The target was a short chain dehydrogenase-like proteobacteria domain-containing protein from Erythrobacter.

Target sequence: MTLAQYHVSDLPEGPLQASAVFFAGHLDAVREAMGKGDLVIVLPPAGPDHTDWRQSLARDLARDAAPTRVNVIGAGDETQCRALIGYLAGAKGVTGHYAQTHD

Starting minibinder sequence: RELSDEEAAALFASGEAEDQEVIVTIVEEKADYEYKVTVTITDKDGNVYDVTVPDAYRNPKTGVWLLRDEGNGYFQIKNAKVR

Here is the predicted structure of the unmutated complex.
């Protein structure tokens, strides 16, 4: 069983700019995808100054989408990212989480 | 008996609690739809387990419980009863 994935390829380096771009450019599509089932959002890797907005995003989407699960990954290493997605597909109680893979 | 934080996290993360009897007891209402709760789980063998969850959200539209996972998201329980 696979999880639906929403990939964001580019975001600005600053956390304020990145969150603004995400909400202005991607939120509508993400909400549409959430209407179709459980979702993982795959964002570009980012430094620790992005953690707060990414964690808040994941929690807000999860509360809005429940019982549909929504989780967020910062995708550094492709192999670790695939492993996290595999974990999230099987961990049926997990929602609203943000995790970043290391390169 | 009480579950350790690690035992509770594994049970909730897997989704296996949904196959068991789950009762939520509200200990404190912190705000609209935000609670401190005790979650009581009775497994198929009749064993009863308790876990205290300091921060839980109940979705007002669906009644689904979101149990805060120590600073990093939630564990979701769809089939809980409220006591």

All structures and binding effects described here were predicted by computation rather than measured.

Round 1 made the mutation E70K in the starting binder, our first reference, at a loop position with no lasting target contact. Predicted affinity rose, and the variant became the reference. K70 formed no lasting contact either, although binder T62 now met target P67 and binder F75 left target V94. These contacts did not explain the gain.

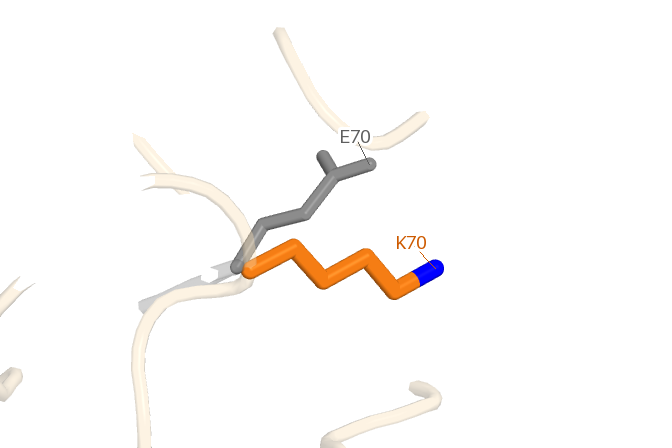
E70K, with the old side chain gray and the new one orange; target residues, blue in other close-ups, are too distant to appear. The close-ups each come from a single predicted structure, whose polar contacts are dashed; the text counts only contacts that most of the models share.

Round 2 combined N72H and G73M. Binder N72 had rested against target Q55 and H97 and hydrogen-bonded to the Y98 backbone, while binder G73 grazed target T95 through H97. The modelled grip loosened. H72 bonded to target Q55 and R59 instead, and M73 lay against target H97. Losing the Y98 bond or glycine's flexibility may have outweighed these gains.

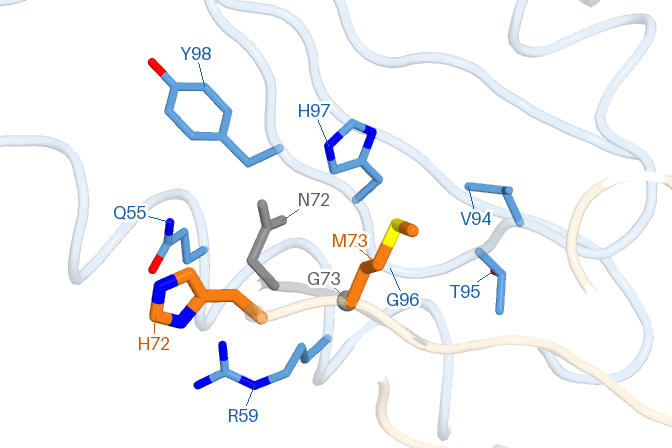
N72H and G73M beside target Q55, R59, H97 and Y98.

Round 3 introduced A13V, N59T, L66G and R68A. Binder A13 had shared backbone hydrogen bonds with target K92 and G93. Binder N59 and L66 had engaged target R63 and A66, by hydrogen bonding and packing respectively, and binder R68 lay near target R59. The predicted verdict was severe impairment. V13 touched target A91 and V94 but lost the backbone bonds, and the other three positions largely let go of the target helix. Any of these losses could have contributed.

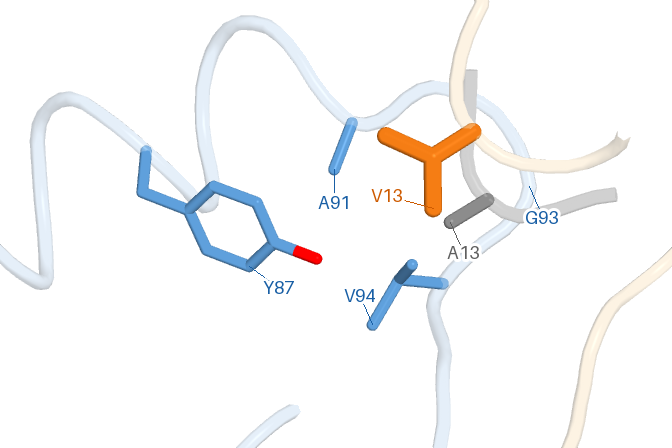
A13V near target Y87, A91, G93 and V94.

Round 4 paired T62M with Q76N. Both original residues had leaned on target P67, and binder Q76 also bonded to the backbones of target P67 and G93. Relative to the reference, the computed interaction was weaker. M62 still reached the proline, whereas N76 kept the bonds but lost the packing. Asparagine was perhaps too short, though neither mutation was tested alone.

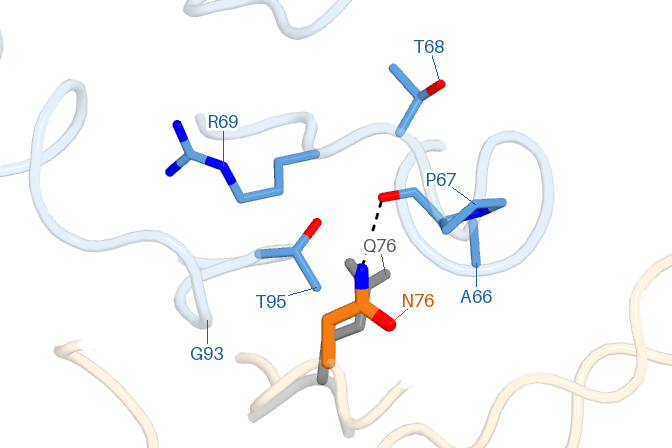
Q76N near target P67, R69 and G93.

Round 5 brought D5Y, E34H, V48T and G71E, all at positions without persistent target contact. In the predictions, the set appeared to boost binding, and all four were carried forward. H34 only brushed target R63, as E71 did target H97. Binder F75 regained target V94, and the backbones of binder N72 and Y74 bonded to target R59 and H97 respectively, suggesting an indirect benefit from a resettled loop.

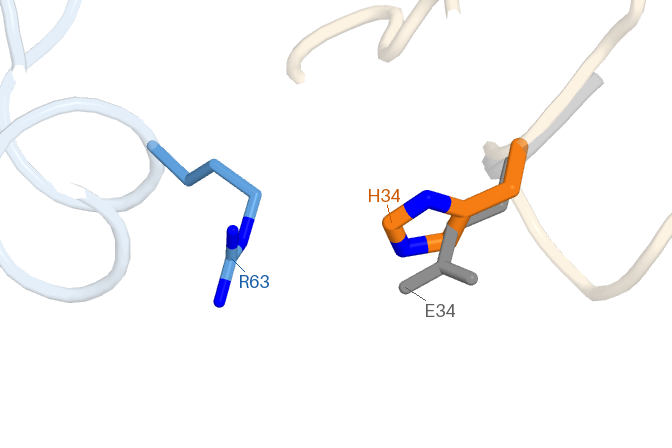
E34H beside target R63.

Round 6 tried Q20N and D69L, in loop residues that had no firm hold on the target. The complex was predicted to be more stable, and this variant became the reference. Neither new residue engaged the target. However, binder N59 gained a bond to the target A66 backbone, and binder E71 replaced N72 in bonding to target R59, so the effect was possibly indirect.

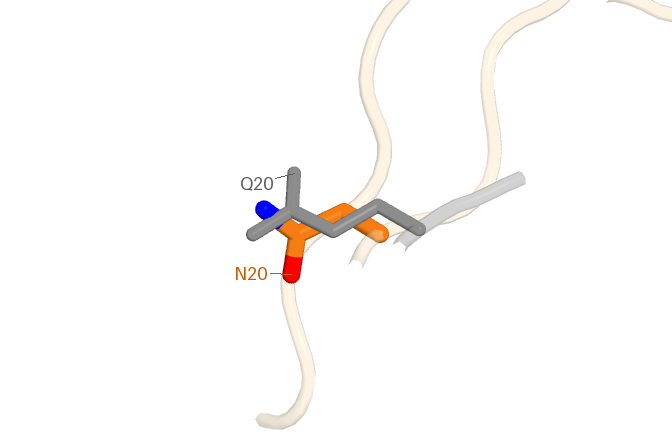
Q20N, with no target residue near enough to draw.

Round 7 combined Y57W, N72Y, Y74F and Q76M. Binder Y57 had touched target R63, and binder Y74 target R59, R63 and T95; binder N72 and Q76 had bonded to the target backbone at Y98 and P67 respectively. Predicted affinity fell sharply. Much of the packing survived, but those bonds vanished, along with those from binder N59 and Y74 to the target helix. Extra nonpolar bulk apparently could not replace well-placed polar groups.

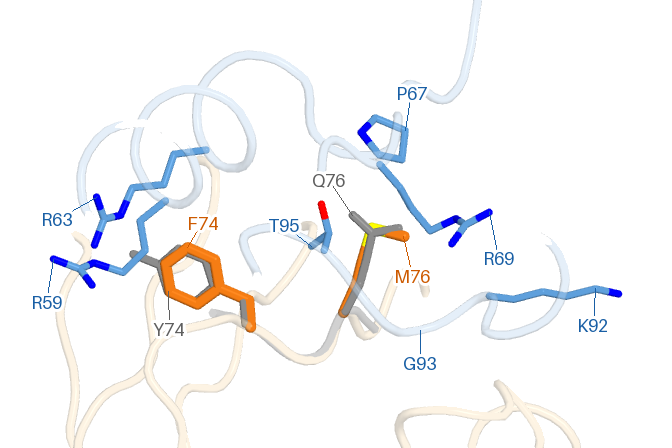
Y74F and Q76M among target R59, R63, P67 and T95.

Round 8 tested T62V and R68W. Binder T62 had bonded to the target A66 backbone and touched P67, while binder R68 lay against target R59 despite their like charges. The modelled grip loosened greatly. The variant could not be placed reliably on the target, so its contacts offered no explanation.

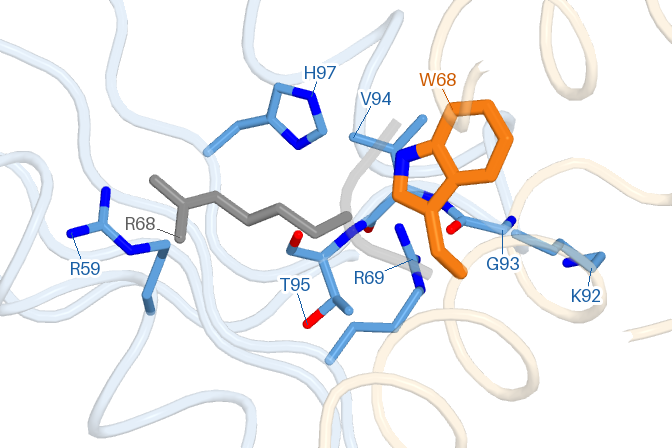
R68W overlaid on the earlier design's pose, with target R59, T95 and H97.

Round 9 replaced two binder lysines lacking stable target contacts, through K30I and K70N. The computed verdict was impairment. N70 skimmed target H97, and the backbone of binder E71 switched from target R59 to Q55. Loop rearrangement or lost positive charge might have mattered, but the cause remained unclear.

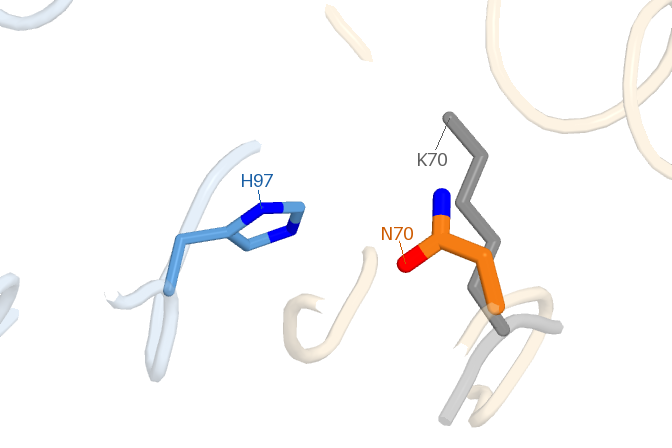
K70N beside target H97.

Round 10 made N72Q alone, lengthening the residue that touched target Q55 and H97 and bonded to Y98. The predicted interaction was weaker than the reference's. Q72 kept all those contacts, so no missing partner explained the result. Its extra methylene may have fitted less comfortably or cost more to immobilize.

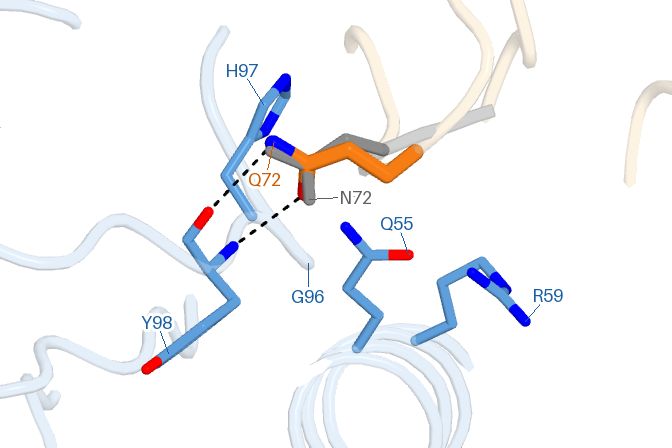
N72Q with target Q55, H97 and Y98.

Round 11 paired A13F with Y74N. Binder A13 had bonded to the target K92 and G93 backbone, and binder Y74 had spanned target R59, R63 and T95. The pair appeared to compromise predicted binding badly. F13 traded its backbone bonds for contact with target V94, and N74 retained only target T95. A bulky residue at binder position 13 plausibly held the backbones apart, though its share was not isolated.

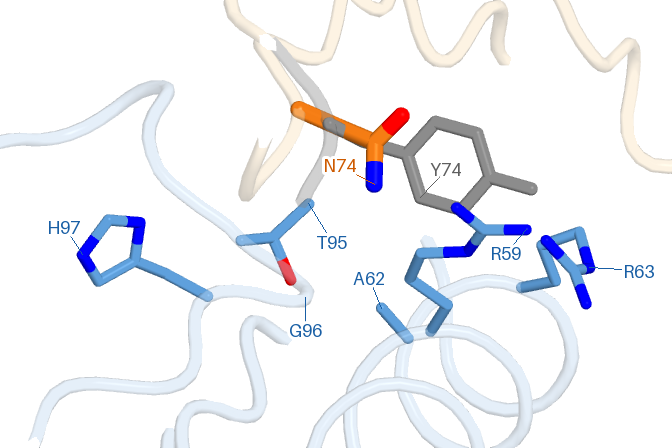
Y74N among target R59, R63 and T95.

Round 12 tested Y74L alone, removing the ring and its hydroxyl, the likely hydrogen-bond partner of target R63. The modelled complex was about as stable as before, and the reference kept tyrosine. L74 lost target R63 but preserved packing against target R59 and T95 and the backbone bond to T95. The R63 bond therefore seemed dispensable.

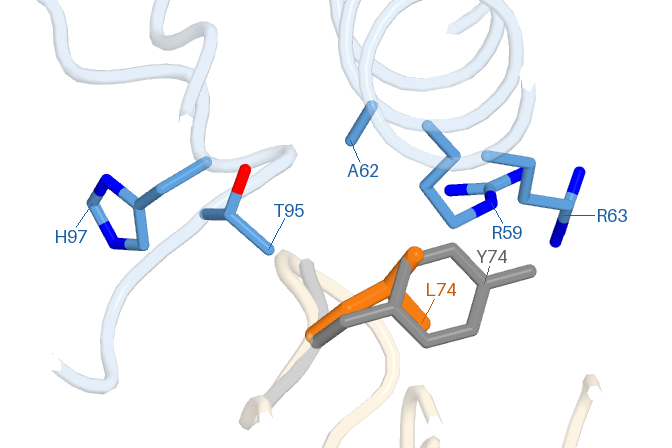
Y74L among target R59, A62, R63 and T95.

Round 13 introduced A13S, S14N, R68L and E71L. Binder A13 and, lightly, S14 had met target K92 and G93, while binder R68 and E71 engaged target R59. Expected affinity dropped steeply. Only L71 retained even a glancing contact, and binder V64 left target A66 and P67. Any relief of repulsion between the arginines was probably swamped by these losses.

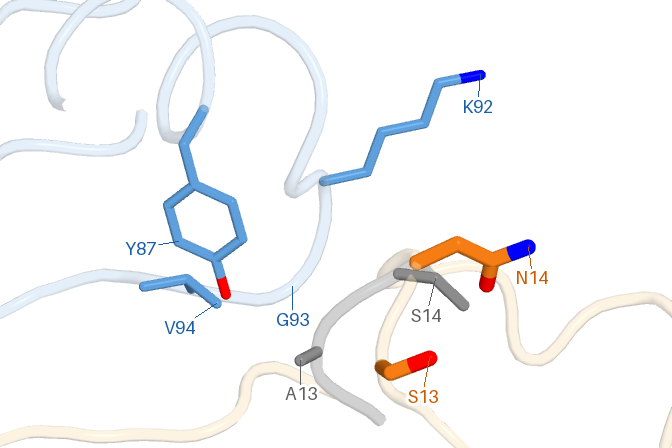
A13S and S14N near target Y87, K92, G93 and V94.

Round 14 combined V64L, at a residue resting on target A66 and P67, with Y74F, at the tyrosine bonded to target R63. The predicted grip became far looser. Both replacements kept their packing, but the tyrosine's R63 bond disappeared, as did binder N59's bonds and binder T62's packing on target P67. Since Y74L had tolerated losing the R63 bond, disruption around binder N59 and T62 seemed the likelier cause.

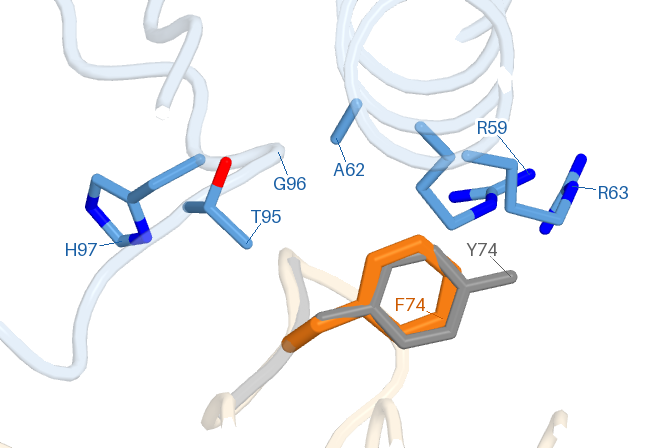
Y74F among target R59, A62, R63 and T95.

Round 15 made F75Q, at a strand residue lying against target V94. The predicted verdict was heavy impairment. Q75 bonded instead to the target K92 backbone, and binder E18 formed a salt bridge with that lysine, but binder A13, N59 and V64 each lost a partner. The phenylalanine's hydrophobic contact probably helped seat the wider interface.

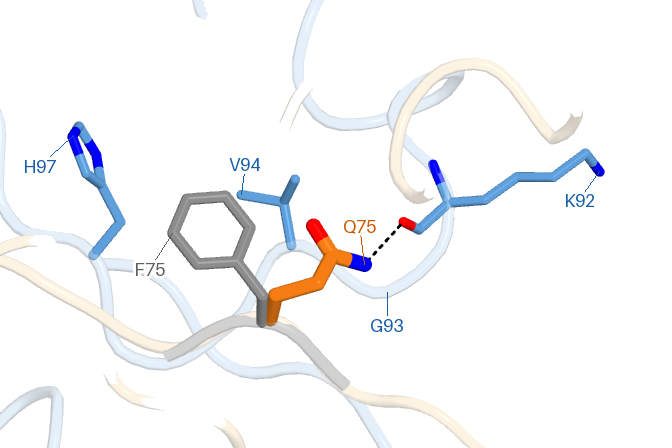
F75Q near target K92, G93, V94 and H97.

Round 16 tried G73Y and Y74E. Binder G73 had skirted target R59 and T95 through H97, next to binder Y74's backbone bond with target T95. The computed interaction was much weaker than the reference's. Y73 found no lasting partner, and E74 kept only contact with target R59. A charge suited to the nearby arginines apparently could not offset the lost backbone pairing and packing.

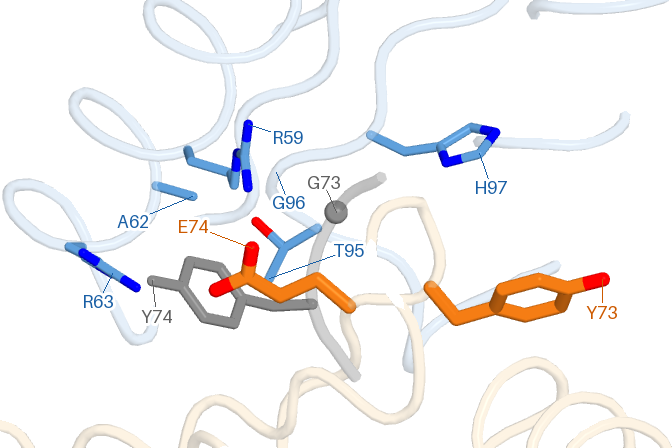
G73Y and Y74E near target R59, R63, T95 and H97.

Round 17 combined S14D, Y57F, E71D and K78E. In that order, the old residues had grazed the target around K92, touched R63, bonded to R59 and leaned on P67. The set appeared to compromise modelled binding severely. F57 kept its contact and D71 bonded to target H97, but D14 and E78 drew away, and binder A13 lost its backbone bonds. That loss may have mattered, though no single mutation could be blamed.

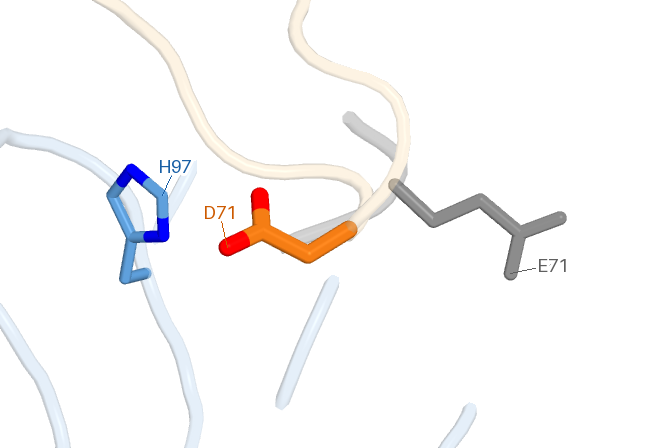
E71D beside target H97, with the old binder overlaid on the new pose.

Round 18 paired L66W with Y74L. Binder L66 had nestled against target A62, R63 and A66, while binder Y74 covered target R59, R63 and T95. The complex was predicted to be far less stable, and no trustworthy arrangement emerged. Because Y74L alone had been tolerated, suspicion fell on tryptophan, probably too large to fit against the target helix.

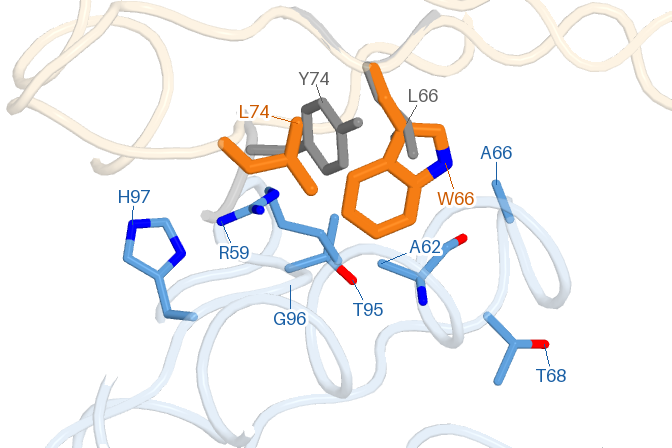
L66W and Y74L overlaid on the earlier design's pose, with target R59, A62, A66 and T95.

The best design was the reference from round 6, carrying D5Y, Q20N, E34H, V48T, D69L, E70K and G71E. Its interface was confidently modelled, and its predicted binding was far better than the starting binder's.

Final sequence: RELSYEEAAALFASGEAEDNEVIVTIVEEKADYHYKVTVTITDKDGNTYDVTVPDAYRNPKTGVWLLRLKENGYFQIKNAKVR

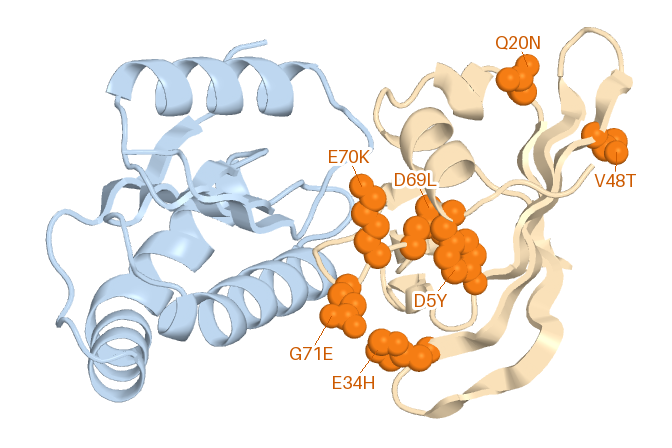
The final complex, with the target pale blue, the binder pale orange and the mutated side chains as orange spheres.

The predictions favored a binder that held both the target helix around R59 and R63 and the target stretch from K92 to Y98. Along that stretch, they favored small residues at binder positions 13 and 73, asparagine at 72, phenylalanine at 75 and glutamine at 76. Binder position 74 accepted tyrosine or leucine, both of which covered target R59 and paired with the T95 backbone. Against the helix and the adjoining A66 and P67, the favored binder kept hydrogen-bonding N59 and T62 and modestly sized hydrophobic V64 and L66. Of these preferences, only those at 72, 74 and 75 were tested singly.

The predictions disfavored lengthening binder N72 or making F75 polar, along with combinations that enlarged positions 13, 64, 66 or 73 or replaced R68. The gains came from mutating positions with little direct target contact while leaving the central side chains intact.